# Designing a nanobody against a polymerase nucleotidyl transferase domain

The target is a polymerase nucleotidyl transferase domain-containing protein from an unclassified Candidatus Sumerlaeota organism.

Target sequence: MTVRNRNIDISDEKIEAFCRKWKIRELSLFGSVLREDFGPESDVDFLVVFAPEANWSLLDVIGAEQELSALLGRPVDLVEKQVVKNSANWIRRRHILNTARTVYDG

Starting nanobody, numbered sequentially rather than by an antibody scheme: QVQLVESGGRLVQTGGSLRLSCAASGDIGSIDVMGWFRQAPGKEREFVAAILSSGDSTYYADSVAGRFTISRDNAKNTVALQMNSLKPEDTAIYYCAALEIYGSRRTFKYWGQGTQVTVSS

Every structure here is computed, and every binding outcome is inferred from those models, with nothing measured.

## The helical face around Leu59 and Ile62

What does Phe108→Ile do in the binder's CDR3? Predicted affinity falls sharply. Phe108 rests against the target's Ile62, whereas the isoleucine variant cannot be placed on the target with confidence. Both side chains are hydrophobic, so the broad, flat shape of the ring probably matters. The starting design remains the template, the best design so far and the basis of the next step.

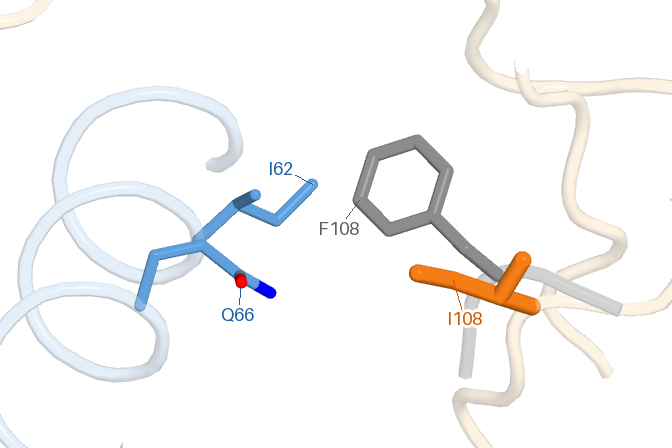
Phe108→Ile, overlaid on the earlier pose beside target Ile62 and Gln66, with the old side chain gray, the new one orange and target residues blue. Here and below, any dashes link polar atoms that lie close in one sampled model; the text goes by what most predictions agree on, which may be fewer bonds.

How does Val33→Ile fare in CDR1? It is predicted to impair binding. Val33 sits against the target's Leu59, and with isoleucine the model finds no reliable arrangement of the complex. One extra carbon may be more than this spot can hold, so valine stays.

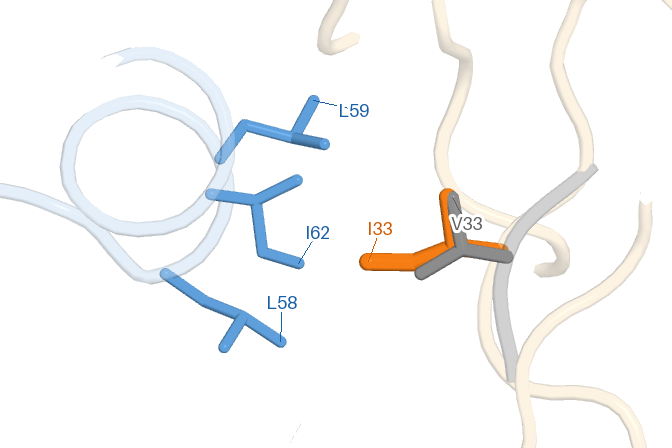
Val33→Ile near target Leu58, Leu59 and Ile62.

## CDR3 beside Val79 and Asp43

What comes of Ser104→Thr in CDR3? Computed binding goes up. Serine only grazes Val79, on a strand of the target, while threonine packs against it. The added methyl group plausibly suits that hydrophobic neighbor. Although the binder's Tyr59 loses touch with target Trp22, this variant becomes the template.

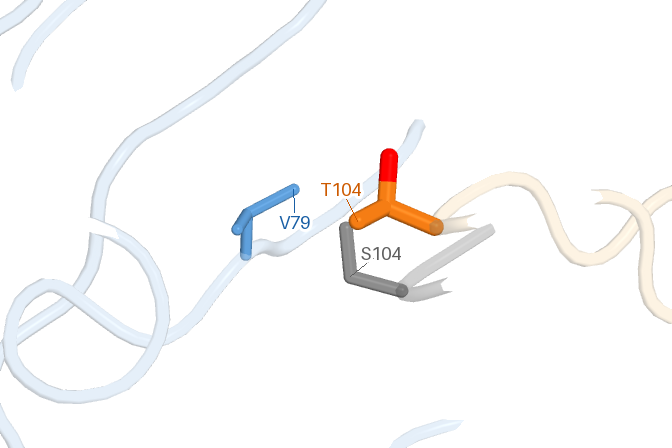
Ser104→Thr next to target Val79.

And Thr107→Arg, further along the loop? It comes out ahead in the prediction. Threonine has no lasting contact with the target, but the long, positively charged arginine forms a salt bridge with Asp43 in a target loop. That pairing seems to outweigh the loss of Thr104's packing on Val79. The template now carries both replacements.

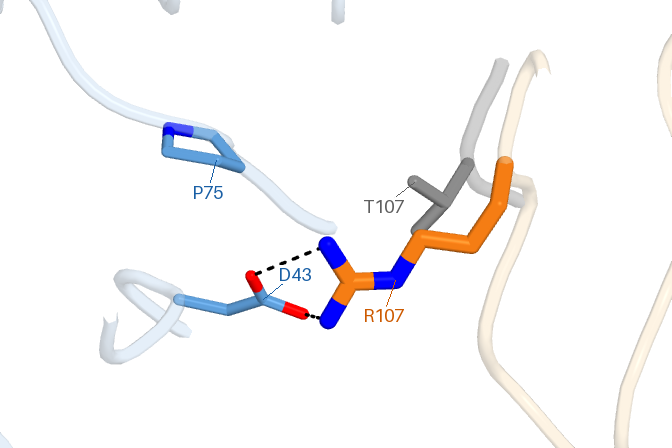
Thr107→Arg with target Asp43 and Pro75.

## The edge of CDR1

Does Gly29→Ser make a difference? Predicted affinity is about the same. Neither residue makes steady contact with the target, and new packing between the binder's Ile101 and target Leu58 brings no evident benefit. The template keeps glycine.

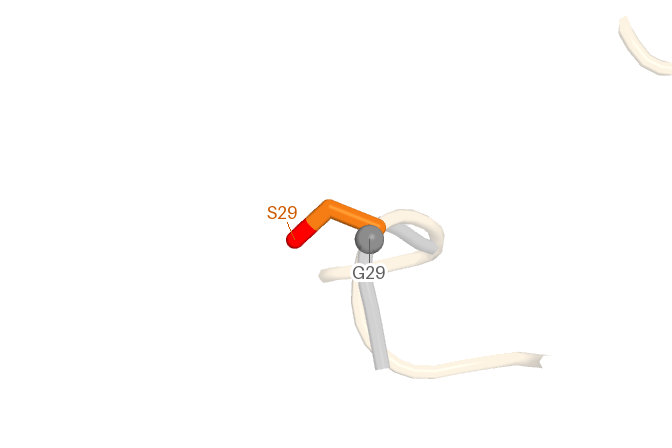
Gly29→Ser, with no target residue close enough to draw.

## The CDR3 arginines and the target's acidic residues

What happens with Arg107→Tyr? Computed binding drops steeply. The salt bridge to target Asp43 disappears, and tyrosine finds no regular partner. Elsewhere, the binder's Arg105 loses its bridge to Asp77, and its Phe47 leaves Ile62 and Gly63. A large neutral ring apparently cannot stand in for the charge, and Arg107 is retained.

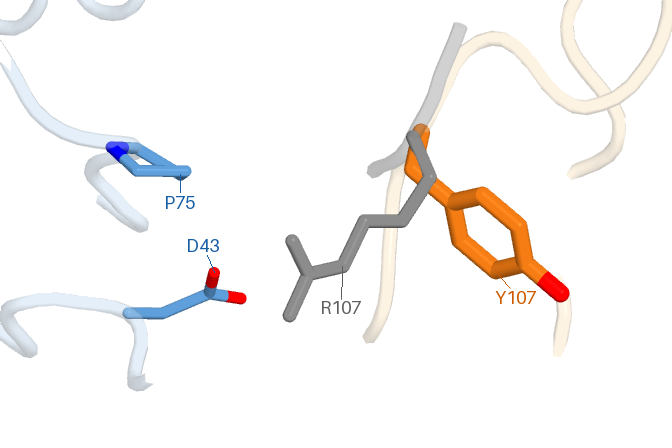
Arg107→Tyr beside target Asp43 and Pro75.

What about reversing a charge with Arg106→Glu? This is predicted to impair binding severely. Arg106 does several jobs: it packs against the target's Ile62 and Glu65, forms a salt bridge with Glu65, and hydrogen bonds to the backbone of Leu78. The glutamate variant has no dependable pose. It would put like charges together and could not donate that hydrogen bond, so the rejection makes chemical sense.

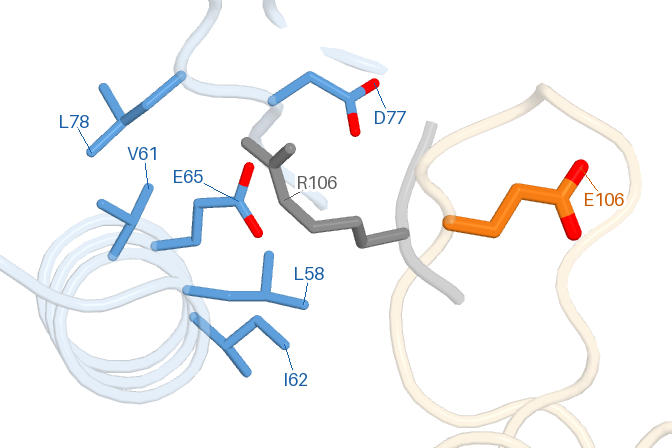
Arg106→Glu, overlaid on the earlier pose among target Leu58, Val61, Ile62, Glu65, Asp77 and Leu78.

Where does Arg107→Gly leave the design? Far behind the template in the prediction. Glycine has no side chain to pair with target Asp43, and the model cannot settle on a binding position. Added flexibility in CDR3 may compound the missing charge. Arginine stays.

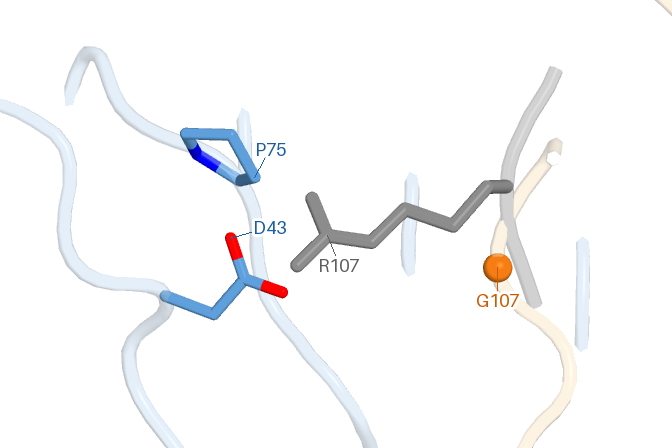
Arg107→Gly near target Asp43 and Pro75.

How does the pair Arg105→Ser/Arg107→Leu perform? Predicted affinity falls a long way. In the template, Arg105 bridges to the target's Asp43, Asp45 and Asp77, and Arg107 also pairs with Asp43. Serine merely brushes Asp77, while leucine lies against Asp43 with no charge to offer. Leaving this acidic patch without partners is the likely cost, though the step cannot apportion it between the replacements. Neither is kept.

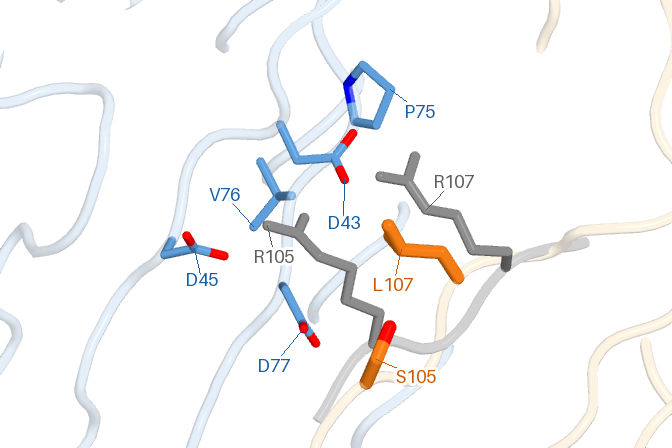
Arg105→Ser/Arg107→Leu with target Asp43, Asp45, Pro75, Val76 and Asp77.

What is the effect of Arg106→Val? Computed binding goes down heavily, and the template stands. Valine cannot reproduce arginine's salt bridge to target Glu65 or its hydrogen bond to Leu78, and no convincing pose emerges. Since a neutral residue also fares badly here, repulsion alone probably does not explain the glutamate result: arginine's own interactions seem to be needed.

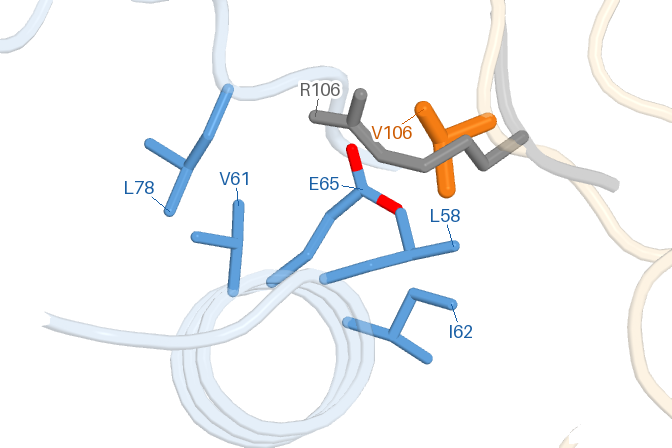
Arg106→Val among target Leu58, Val61, Ile62, Glu65 and Leu78.

## Back on the helical face

What follows from Val33→Ile/Ile51→Trp, spanning CDR1 and CDR2? The pair comes out far behind in the prediction and is dropped. Val33 packs on target Leu59 and Ile51 only skims it, while the variant's placement is uncertain. Crowding is a reasonable guess, but Ile33 was already unfavorable alone, so the share due to tryptophan is unclear.

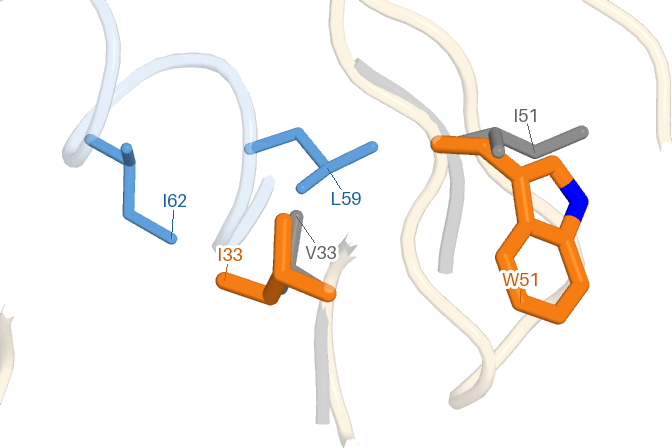
Val33→Ile/Ile51→Trp, overlaid on the earlier pose near target Leu59 and Ile62.

How does the model respond to Phe108→Gln? Predicted affinity plunges. In this template the ring lies against both Ile62 and Gln66 of the target, and with glutamine there is no trustworthy pose. A polar, flexible side chain fares badly just as the branched hydrophobic one does, again suggesting a need for the ring. Phe108 stays.

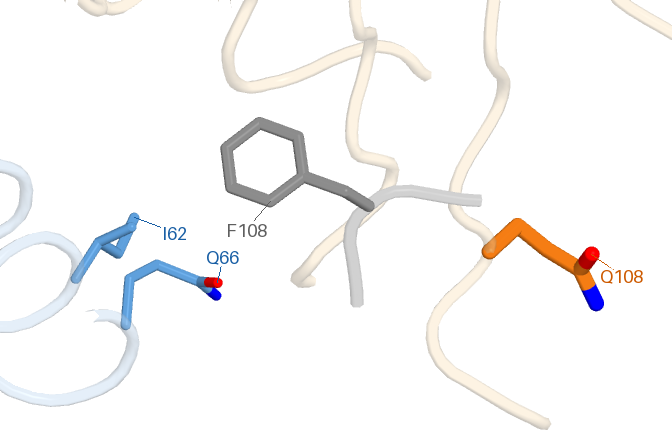
Phe108→Gln, overlaid on the earlier pose beside target Ile62 and Gln66.

## CDR2 beside Leu59 and Asp60

What does Ser57→Ile do in the binder's CDR2? It is predicted to impair binding greatly and is discarded. Serine lightly touches the target's own Ser57 and Leu59, while isoleucine packs on Leu59, which looks helpful in isolation. However, the binder's Phe47 and Leu99 both lose contact with target Ile62. The bulkier residue may shift the nanobody, but the contacts do not clearly explain so large a fall.

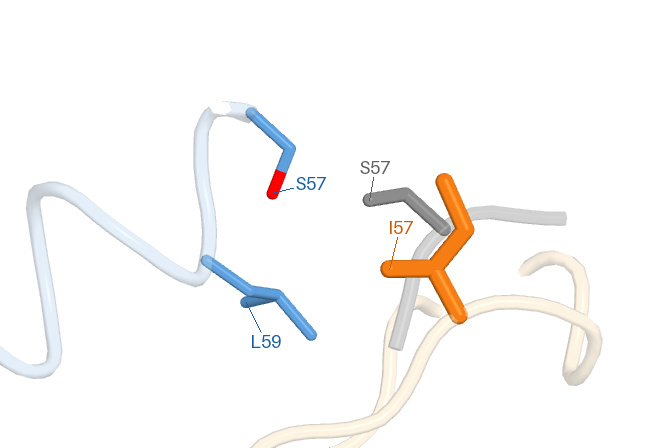
Binder Ser57→Ile near target Ser57 and Leu59.

And the CDR2 pair Leu52→Ser/Tyr59→His? Predicted affinity rises, making this the new template. Ser52 still touches target Leu59, as leucine did. His59 keeps tyrosine's contacts with Leu59 and Gly63, adds packing on Trp22 and Asp60, and hydrogen bonds to Asp60.

A compact ring that can donate a hydrogen bond plausibly suits this partly acidic site, but neither replacement is tested alone, so the credit is shared. Elsewhere, the binder's Thr104 regains Val79. The pair comes out ahead even though Phe47 leaves target Ile62 and Gly63, and the binder's Asp62 approaches the like-charged Glu67.

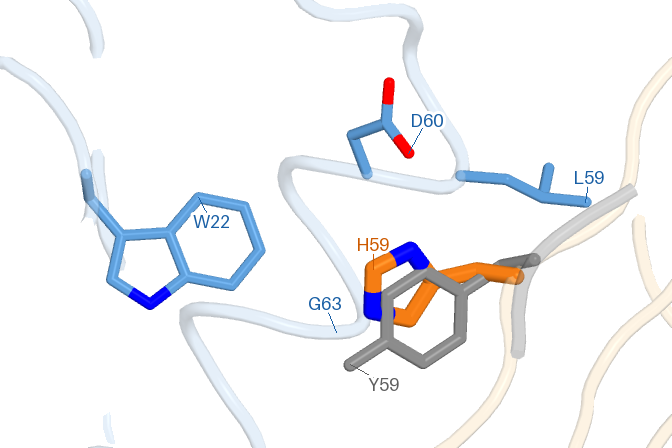
Tyr59→His with target Trp22, Leu59, Asp60 and Gly63.

Does the binder's Thr58→Asp change anything? Computed binding holds about level. Both residues have only glancing contact with target Leu59 and Asp60, which may be why the new negative charge matters little. Packing on Leu59 passes from the binder's Ser52 to its Ser57, and the template is unchanged.

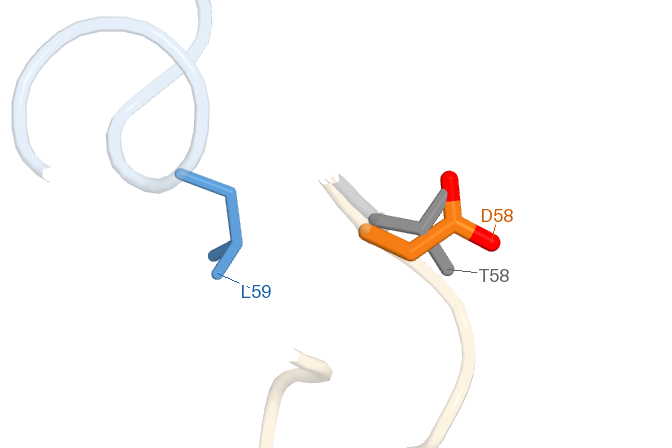
Binder Thr58→Asp near target Leu59.

## CDR3 around Asp77, Leu58 and Ile62

What results from Tyr102→Thr/Arg105→His? The prediction is essentially a tie, so neither is adopted. Position 102 has no steady target contact with either residue. In the current template Arg105 only just reaches target Asp77, whereas histidine packs against it and forms a hydrogen bond. That brings no net gain, perhaps because the binder's Arg107 already serves this acidic patch.

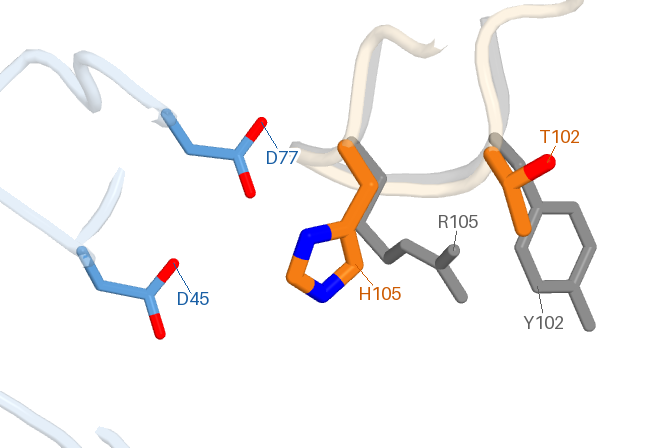
Tyr102→Thr/Arg105→His, with target Asp45 and Asp77 drawn.

How does Leu99→Arg/Phe108→Leu turn out? Computed binding goes down drastically. Both original residues press against target Ile62, and without them the complex cannot be modelled with confidence. Putting a charge by a hydrophobic surface and removing the ring could each be harmful, and this step does not separate them. The template keeps both originals.

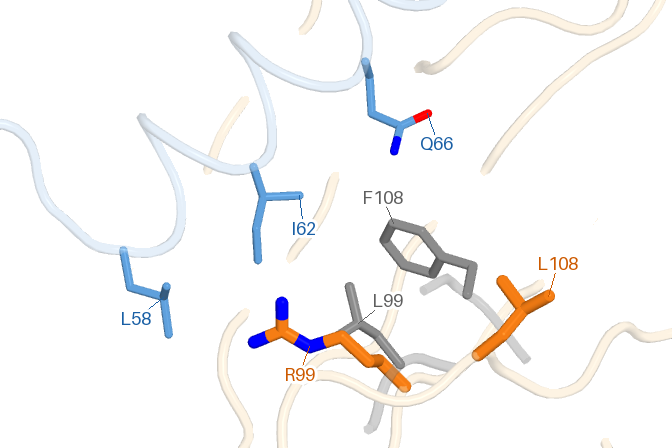
Leu99→Arg/Phe108→Leu, overlaid on the earlier pose near target Leu58, Ile62 and Gln66.

What about Ile101→Asp/Arg105→His? This pair comes out behind in the prediction and is set aside. Ile101 makes light contact with target Leu58, which aspartate loses, while His105 again hydrogen bonds to Asp77. Because His105 was tolerated alongside Thr102, suspicion falls on Asp101, a charge poorly matched to a leucine, though it is not tested alone.

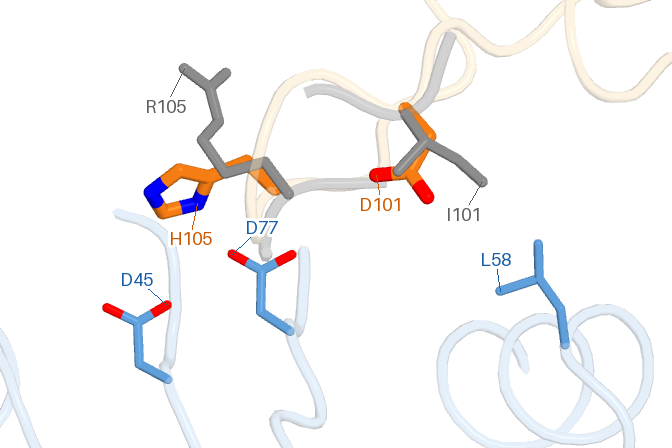
Ile101→Asp/Arg105→His with target Asp45, Leu58 and Asp77.

What does Tyr102→Thr do by itself? Predicted affinity stays about where it is, and tyrosine is kept. Neither side chain engages the target consistently. This suggests that the earlier tie with His105 reflects two roughly neutral replacements, with no gain hiding a loss.

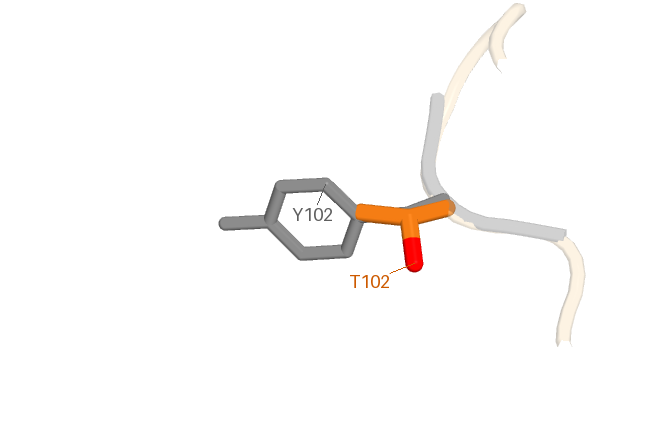
Tyr102→Thr, with no target residue near enough to draw.

## What the target asks of a binder

The best design carries Leu52→Ser/Tyr59→His/Ser104→Thr/Thr107→Arg. It comes out far ahead of the starting nanobody in the prediction, with a moderately confident modelled interface.

Final sequence: QVQLVESGGRLVQTGGSLRLSCAASGDIGSIDVMGWFRQAPGKEREFVAAISSSGDSTHYADSVAGRFTISRDNAKNTVALQMNSLKPEDTAIYYCAALEIYGTRRRFKYWGQGTQVTVSS

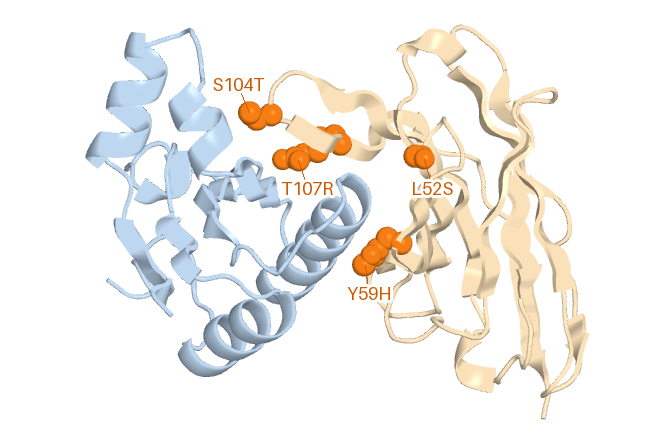
The final complex, with the target pale blue, the binder pale orange and the side chains that differ from the start as orange spheres.

The predictions favor hydrophobic cover for the target's Ile62, supplied by the binder's Leu99 and Phe108, and no tested substitute matches the aromatic ring at 108. Framework residues Phe37 and Phe47 add packing on target Gln66, and Asp62 pairs with Lys21, although neither these positions nor their alternatives are tested.

They also favor long, positive side chains in CDR3. Arg106 pairs with target Glu65, bonds to the Leu78 backbone and packs on Leu58 and Ile62, while Arg107 bridges to Asp43 and Asp77 in the final model. Next to them, the small, branched Thr104 suits Val79.

Around the target's Leu59, the models prefer modest size: valine at 33, serine at 57, and Ser52 together with His59, which hydrogen bonds to Asp60. Binder positions 29, 58 and 102 tolerate the replacements tried, as does 105 with histidine.

The changes to avoid, according to the predictions, are removing the charge at 106 or 107, giving up the ring at 108, adding bulk beside Leu59 and, more tentatively, placing charges at 99 or 101.